User: Which surface does this minibinder cover on its target, the Stage 0 sporulation protein A homolog from Lachnospiraceae?

Target: MTRILLVEDDLLLSEGISYALRKESYLVDCADSIEKAWECLNKGPSLVLLDVNLPDGDGREFLKRLRSANKVPVVFLTARDSEKDMLEGFDAGCDDYITKPFPISVLSRKIGLLLKGVAYLDKSLYYQGDFVYDYAKKELTIQNVPVKLTATELRLLEYFLKNRGQVLTREQILENVWDSYENFVDERTLNVNVRRLREKIEKDPKNPRYIITMFGIGYKWKEA

Starting binder: QKFLELIFEAGGKKFFFELFKKNKEIGERLKKLADNLDLSDEQASFKFGEIYDELIDKIDDIPKLKKVMLEIFSVYQLRKAEKAQ

Folding the sequences together gives this model.
């Protein structure tokens, strides 16, 4: 039976989360402080839900210390949605974030996906909201619906995800996704494949949320 | 009005006029885009990219098209920055 450590000092939130997770057959240990969280780690949780703001310290500093010896998956629960605050959590070694308020079903889904990936393939899954890509299986789902991609679209998607947040020049994309020595001819190929990929993954391909055009330079995968 | 100023500053006047004689609808869309200085940087980049992508299929001289479109976009960005002051 899978054990989850919930580190949250808000009693109403903690009770709500633990009730929902226990209904899904998880063992849930609750800690309302960092001190208590250290004690509960001795029970060997398979995943940790960790609030950034705790009465006895910063959850990000707790995670930095934990990571010196332990690779257990950690999801931050945060009221903060600034990119800067989330990057600090990533630098501390978290595996994912969820912003408050959140639907319990979304939290439960994120937990399930992380637990399936942790044993040997903790970097095999990418999550961004309802977007879930499995590198090992080459499988994409959006809102739990499978999305079929061609081999080229998969390579293009994987290159974006590997370099997420970075502005990638058209030349970089052509060289790394298309095994081509003549990048000028493949510019049209890049355009077509970006359009096709947007049509499959964007809610509105004319107002993309994932693959952002940087006119004159290339493209970027927009995190969050 | 402001679209003509944009073309003149970009230095692509002859090439642009010849291109949009044959592609009037795309030319009208570019004029409307260039006059809309309230777009976010992401929206502007996307919409200029759409126009470039449509033109790339209709033009033999892709290096010239790329140069002209980049010059127009650079002038557009300057005018956005001036409006924000």
């Amino acid at each position: 039976m899978t054990r989850i450590l919930l580190v949250e000092d808000d009693l109403l939130l903690s009770e709500g989360i633990s009730y929902a997770l226990r209904k899904e057959s998880y063992l849930v240990d609750c800690a309302d402080s960092i001190e208590k969280a250290w004690e509960c780690l001795n029970k060997g949780p398979s995943l940790v839900l960790l609030d950034v703001n705790l009465p006895d310290g910063d959850g990000r500093e707790f995670l930095k210390r934990l990571r010196s010896a332990n690779k257990v998956p950690v999801v931050f629960l945060t009221a903060r949605d600034s990119e800067k605050d989330m990057l600090e959590g990533f630098d501390a070694g978290c595996d994912d974030y969820i912003t408050k308020p959140f639907p319990i079903s979304v939290l439960s889904r994120k937990i399930g996906l992380l637990l399936k990936g942790v044993a040997y393939l903790d970097k095999s899954l990418y999550y961004q909201g309802d977007f879930v890509y499995d590198y090992a299986k080459k499988e994409l789902t959006i809102q739990n619906v499978p999305v079929k991609l061609t081999a080229t679209e998969l390579r293009l998607l994987e290159y974006f995800l590997k370099n997420r947040g970075q502005v990638l020049t058209r030349e970089q994309i052509l060289e790394n996704v298309w095994d081509s020595y003549e990048n000028f001819v493949d510019e049209r190929t890049l355009n077509v494949n970006v359009r096709r990929l947007r049509e499959k993954i964007e809610k509105d391909p004319k107002n993309p949320r994932y693959i952002i055009t940087m006119f004159g330079i290339g493209y970027k995968w927009k995190e969050a | 009005q402001k679209f003509l100023e944009l073309i003149f500053e970009a230095g692509g006047k002859k090439f642009f006029f010849e291109l949009f004689k044959k592609n009037k609808e795309i030319g009208e869309r570019l004029k409307k885009l260039a006059d809309n200085l309230d777009l976010s940087d992401e929206q502007a980049s996307f919409k200029f990219g759409e126009i470039y992508d449509e033109l790339i299929d209709k033009i033999d001289d892709i290096p010239k098209l790329k140069k002209v479109m980049l010059e127009i976009f650079s002038v557009y960005q300057l005018r956005k920055a001036e409006k924000a002051q």

Expert: It covers a patch near the target's C-terminus, where Phe215 and Thr213 lie close to charged residues such as Glu187, Arg188, Arg198 and Lys206. The binder meets it with helices 4 and 5. Residues numbered 170 and above are the target's, and the lower numbers are the binder's. Every verdict on binding comes from assessing the interface of a computed structure, with neither structure nor outcome measured.

User: What happens with asparagine in place of Ser45 and glutamate in place of Gly49?

Expert: This variant is more likely to bind, by the model, and becomes the current lead. On helix 4, Asn45 keeps serine's packing and its hydrogen bond to the target's Phe215 backbone. Gly49 only grazes Phe215, whereas Glu49 forms a salt bridge with Arg170, hydrogen-bonds to Tyr219 and rests against Thr213 and Phe215. The binder's Gln43 also gains hydrogen bonds. Filling the space beside glycine plausibly helps, though the two changes share the credit.

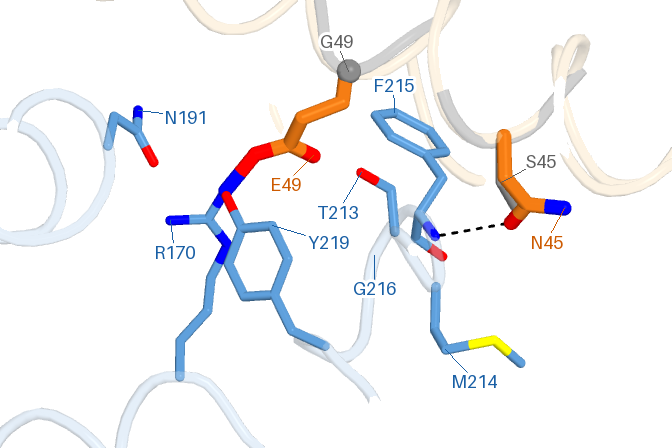
Asn45 and Glu49 near Arg170, Thr213, Phe215 and Tyr219, with old side chains gray, new ones orange and target residues blue. The close-ups each come from a single predicted structure, whose polar contacts are dashed; the discussion ignores those that don't recur across predictions.

User: And leucine in place of Gln43?

Expert: That is predicted to destabilize the complex severely, leaving no reliable pose. Gln43 hydrogen-bonds to the target's Asn207 and the backbone of Lys206. Leucine's side chain can do neither, which suggests that this loop needs a polar partner.

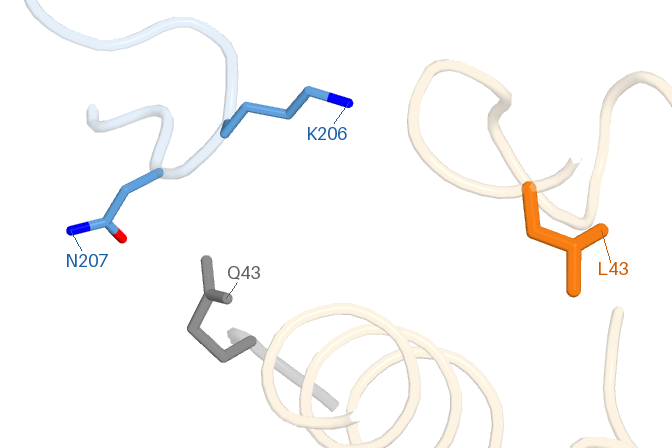
Leucine at 43, laid onto the earlier pose, beside Lys206 and Asn207.

User: What about isoleucine in place of Glu49, alanine in place of Asp57, and tyrosines in place of Met69 and Phe73?

Expert: Binding becomes far less likely, by the model, and the binder's placement is uncertain. The changes remove salt bridges from Glu49 to Arg170 and from Asp57 to Arg188, and add hydroxyls where helix 5 meets Phe215. Any of these could contribute.

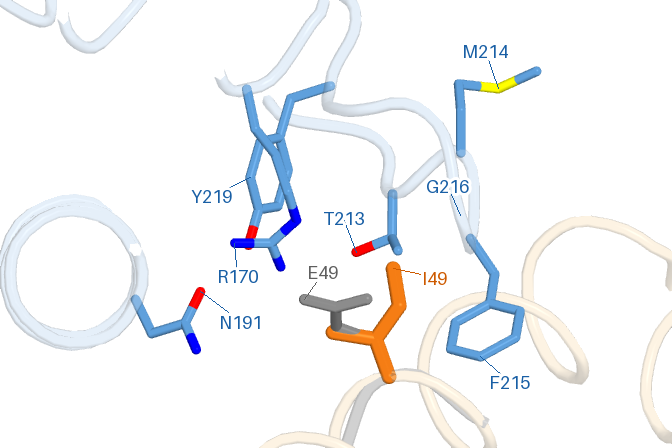
Isoleucine at 49, overlaid on the earlier pose, near Arg170, Thr213 and Tyr219.

User: Suppose we put isoleucine in place of Glu42, glutamine in place of Asn45, aspartate in place of Glu49 and methionine in place of Phe73?

Expert: The prediction is a much less stable complex, with no dependable arrangement. Isoleucine cannot keep Glu42's salt bridge to the target's Lys222. Positions 45 and 49 keep their chemistry but change reach, which may misplace their polar groups, and Phe215 loses an aromatic neighbor.

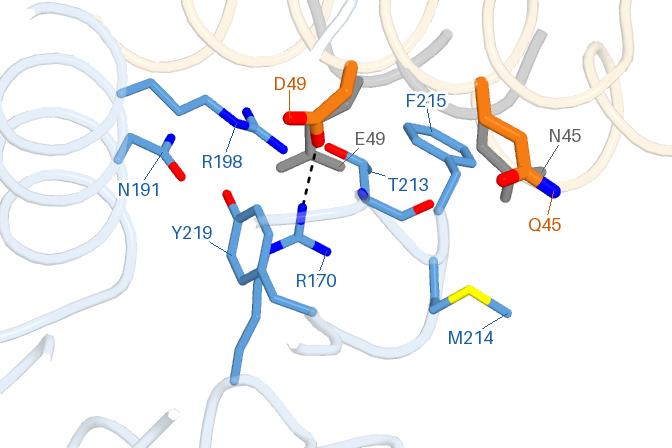
Asp49 and Gln45 with the target's Arg170, Thr213, Phe215 and Tyr219.

User: How about tyrosine in place of Phe48, leucine in place of Glu49, glutamine in place of Glu50 and histidine in place of Leu70?

Expert: The model makes this variant far less likely to bind and cannot place it with confidence. Salt bridges from Glu49 to Arg170 and from Glu50 to Lys206 depend on charges that are now gone. Histidine also brings polarity where Leu70 lies against Phe215 and Gly216.

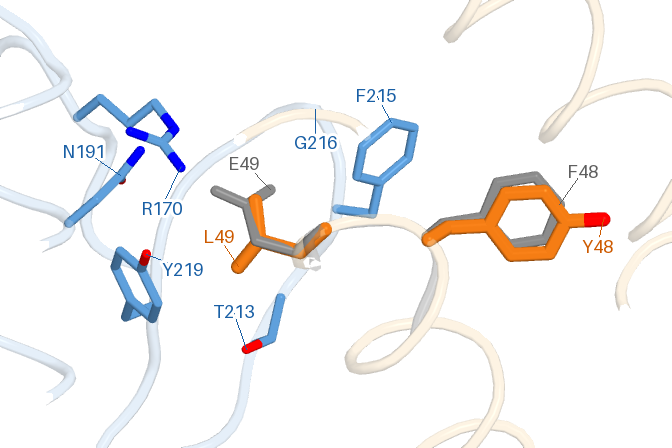
Leu49 and Tyr48, set onto the earlier pose, near Arg170, Phe215 and Tyr219.

User: And tyrosine in place of Phe48 alone?

Expert: Predicted stability is about the same, so the current lead stays. Either ring rests against the target's Phe215, and the hydroxyl seems tolerated. The previous loss therefore probably involves the other changes.

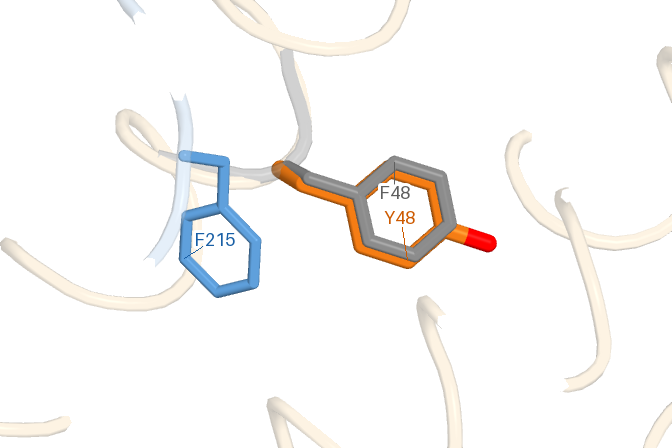
Tyrosine at 48 beside the target's Phe215.

User: What about serine in place of Phe48?

Expert: Serine is predicted to destabilize the complex greatly. It still touches Phe215, but offers much less nonpolar surface than either ring, a likely reason for the drop. The binder's Glu49 also leaves Phe215, and its new links to Arg198 and Thr213 do not compensate.

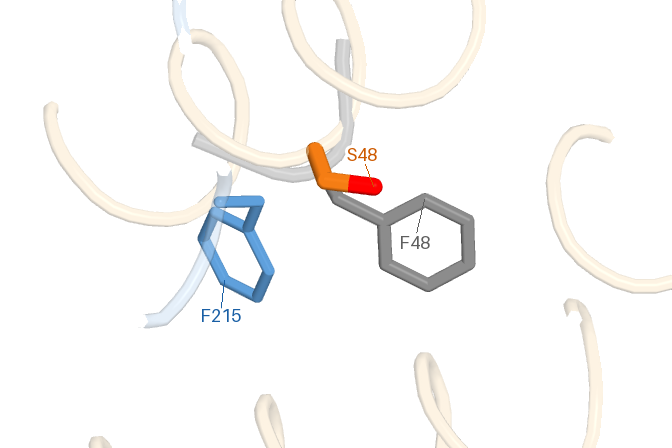
Serine at 48 next to the target's Phe215.

User: What does alanine in place of Pro63 do?

Expert: It makes binding more likely, by the model, and this variant is now the current lead. Neither residue at this helix 5 position touches the target steadily. Elsewhere, Glu49 gains a hydrogen bond to Asn191 and Leu70 loses contact with Gly216. Alanine may alter how the helix settles, but the contacts offer no clear explanation.

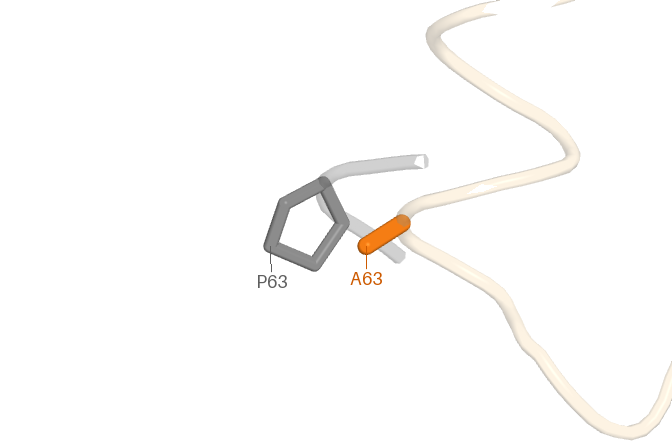
Alanine at 63, with no target residue close enough to draw.

User: Take phenylalanine in place of Glu42, leucine in place of Asn45, methionine in place of Tyr52 and tyrosine in place of Asp53.

Expert: Together they are predicted to destabilize the complex sharply, and no convincing pose emerges. In the current lead, Glu42 pairs with Lys222, Asn45 bonds to the Phe215 backbone, Asp53 bonds to Asn191 and Tyr52 leans on Phe215. Greasier or bulkier replacements may suit those polar partners poorly.

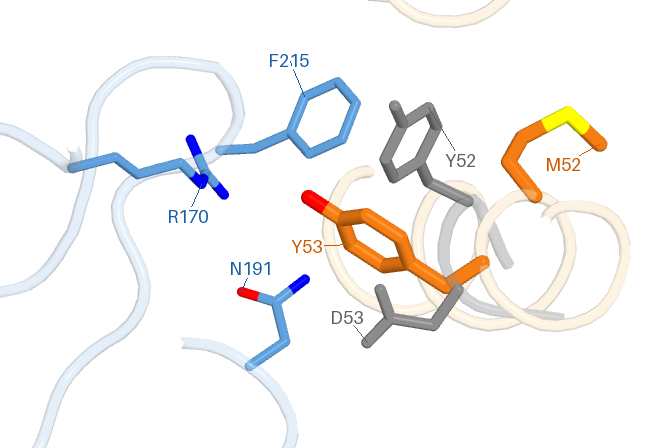
Tyr53 and Met52, superimposed on the earlier pose, near Arg170, Asn191 and Phe215.

User: And alanine in place of Lys64?

Expert: This one is less likely to bind, by the model. Position 64, on helix 5, has no lasting target contact before or after. The binder's Glu49 loses its bond to Asn191 while Tyr52 comes against Glu187, so the effect appears indirect and its cause is unclear.

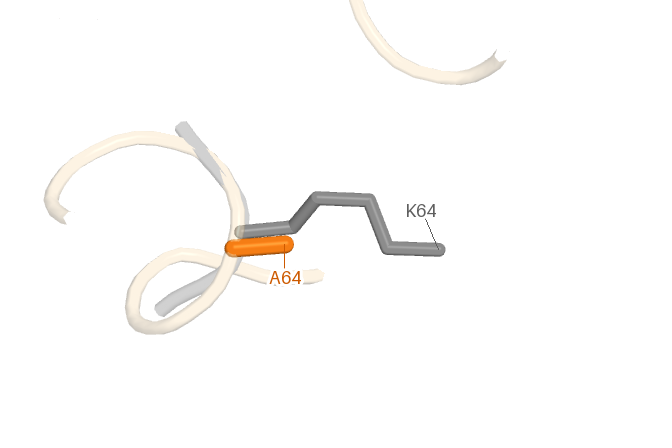
Alanine at 64, with no target residue near enough to show.

User: What about arginine in place of Glu42, lysine in place of Gln43, valine in place of Glu49 and arginine in place of Ile56?

Expert: A large loss of stability is predicted, with no trustworthy pose. Positive charges now occupy positions that face the target's Lys222, Lys206 and Arg188, while valine gives up Glu49's links to Arg170 and Asn191. Repulsion is plausible, though no single change can be blamed.

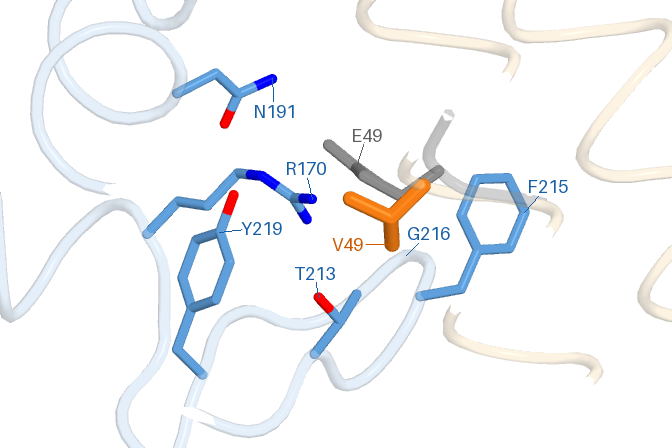
Valine at 49, placed on the earlier pose, near Arg170, Asn191 and Thr213.

User: How about aspartate in place of Glu42, tyrosine in place of Phe48, leucine in place of Tyr52 and histidine in place of Lys66?

Expert: By the model, the variant is much less likely to bind, and its position is unresolved. Aspartate may fall short of Lys222, and mostly neutral histidine is a poor substitute in Lys66's salt bridge to Glu187. Both rings beside Phe215 change too, although Tyr48 is tolerated alone.

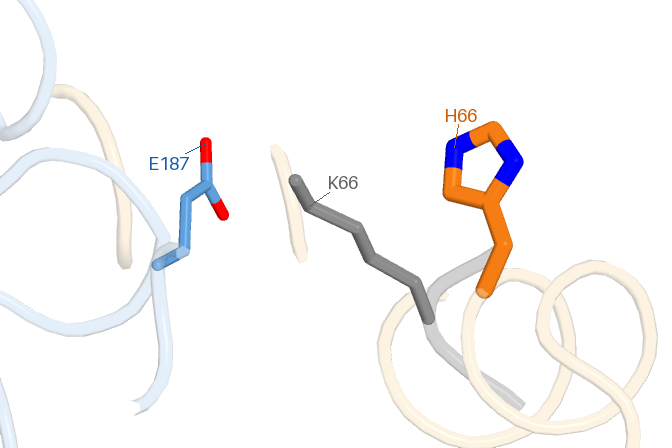
Histidine at 66, laid onto the earlier pose, beside Glu187.

User: Consider valine in place of Glu49, asparagine in place of Asp53, isoleucine in place of Leu70 and tyrosine in place of Phe73.

Expert: These are predicted to destabilize the complex heavily, leaving the docking uncertain. Valine cannot reproduce Glu49's polar contacts, while asparagine could still bond to Asn191 as Asp53 does. The helix 5 changes reshape the packing on Phe215. Losing Glu49 is a recurring suspect, but it is not isolated here.

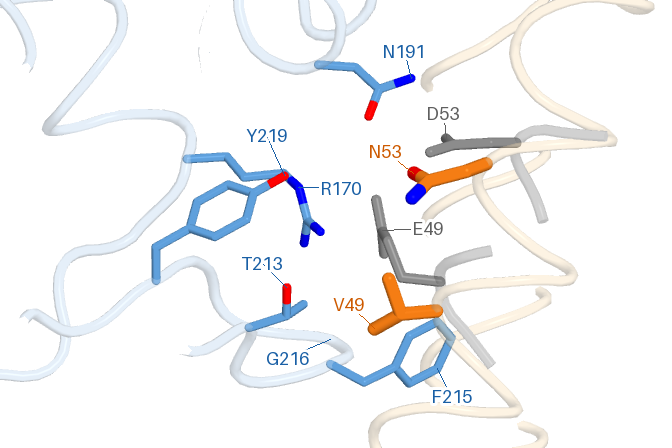
Val49 and Asn53 near the target's Arg170, Asn191 and Thr213.

User: What of glutamate in place of Tyr52 and leucine in place of Ile62?

Expert: The variant is about as likely to bind, by the model, and the current lead remains. Glu52 still rests on Phe215, so a ring seems unnecessary there, and position 62 has no steady contact either way. The binder's Glu49 trades Arg170 and Asn191 for Arg198 and hydrogen bonds to Thr213 and Tyr219. Gln43 loses its bond to Lys206.

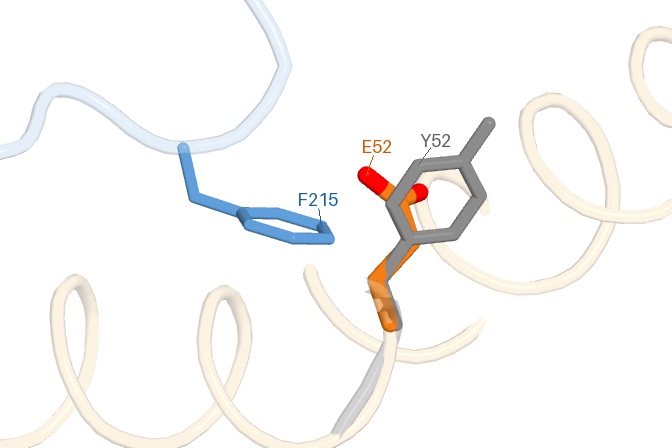
Glutamate at 52 beside the target's Phe215.

User: And serine in place of Phe46, arginine in place of Tyr52, arginine in place of Lys66 and phenylalanine in place of Met69?

Expert: The complex is predicted to be far less stable, without a credible pose. Phe46 nestles against the target's Arg198, Lys206 and Pro208, a space serine probably cannot fill. The other changes alter Glu187's salt-bridge partner and the packing on Phe215, so the cause may be shared.

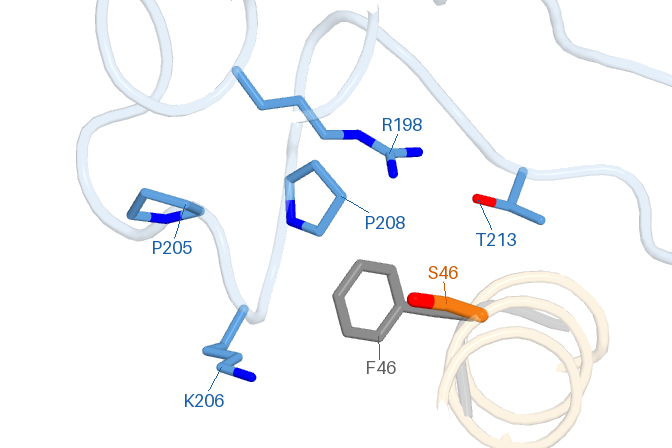
Serine at 46, overlaid on the earlier pose, near Arg198, Lys206 and Pro208.

User: What about glutamate in place of Tyr52, asparagine in place of Asp53, methionine in place of Ile56 and alanine in place of Ile72?

Expert: This combination is predicted to stabilize the complex and becomes the current lead. Asn53 keeps the hydrogen bond to Asn191 and adds packing against it. Met56 lies on Arg188 as isoleucine does, and gains a backbone hydrogen bond to it. Glu52 stays on Phe215, and position 72 has no steady contact. A closer fit along the target's helix may explain the gain. Glu49 again switches to Arg198, but that shift also occurs without any benefit.

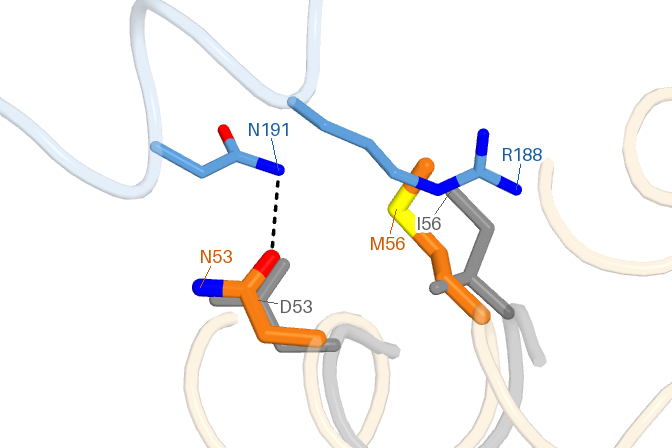
Met56 and Asn53 with the target's Arg188 and Asn191.

User: And phenylalanine in place of Glu49?

Expert: Binding is less likely, by the model. The ring lies against Asn191 and Thr213 but forfeits the salt bridge to Arg198 and the hydrogen bonds to Thr213 and Tyr219. The binder's Gln43 also loses Asn207, and Glu52 sits near the like-charged Glu187. Packing alone seems unable to replace the carboxylate.

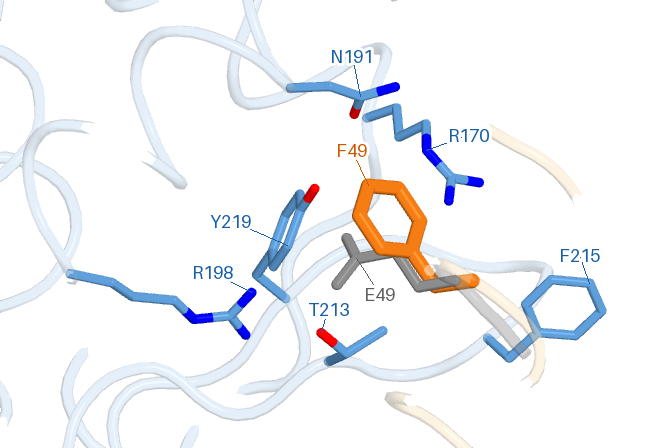
Phenylalanine at 49 near Asn191, Arg198, Thr213 and Tyr219.

User: How about tyrosine in place of Phe46, aspartates in place of Glu50 and Glu52, and alanine in place of Leu70?

Expert: The model predicts strong destabilization and finds no reliable placement. Shorter acids may miss Glu50's partner Lys206 and Glu52's neighbor Phe215, and a hydroxyl may crowd Phe46's site. Leu70 only brushes the target, though it could support the binder's fold. These effects cannot be separated.

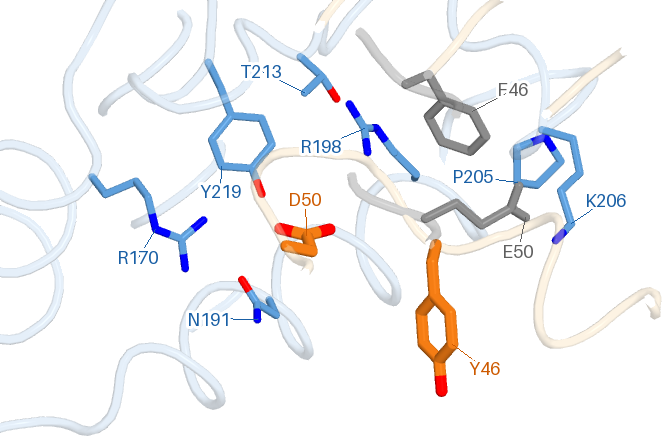
Tyr46 and Asp50, set onto the earlier pose, near Arg198, Pro205 and Lys206.

User: Which design comes out best, and what does this target want?

Expert: The best carries Asn45, Glu49, Glu52, Asn53, Met56, Ala63 and Ala72. By the model, it is far more likely to bind than the start, and its interface is confidently predicted.

Final binder: QKFLELIFEAGGKKFFFELFKKNKEIGERLKKLADNLDLSDEQANFKFEEIENELMDKIDDIAKLKKVMLEAFSVYQLRKAEKAQ

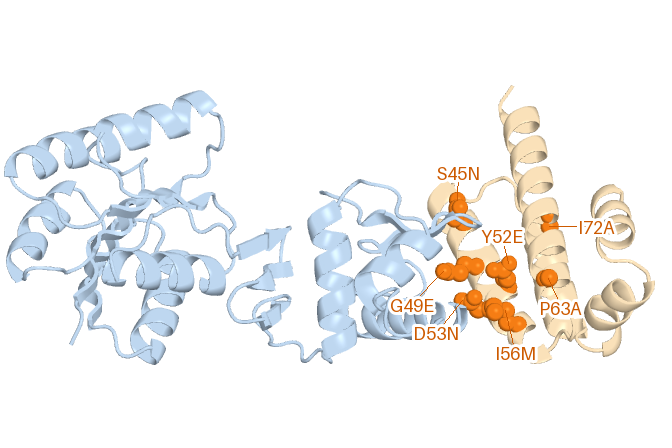
The whole final complex, with the target pale blue, the binder pale orange and side chains that differ from the start as orange spheres.

The predictions favor an aromatic ring at binder position 48 against the target's Phe215, glutamate at 49 reaching an arginine and nearby hydroxyls, and glutamine at 43 for the Lys206 and Asn207 loop. Single changes support each of these, as well as alanine at 63 and lysine at 64 outside the interface.

Evidence from combined changes is less specific. It favors keeping Phe46 against Arg198 and Pro208, Met69 and Phe73 around Phe215, and salt bridges from Glu42 to Lys222, Glu50 to Lys206 and Lys66 to Glu187. Small polar side chains suit 45 and 53, and methionine fits at 56 beside Arg188. The predictions argue against a small residue at 48, hydrophobic replacements at 43 or 49 and, more tentatively, shortened acids or positive charges facing the target's lysines and arginines.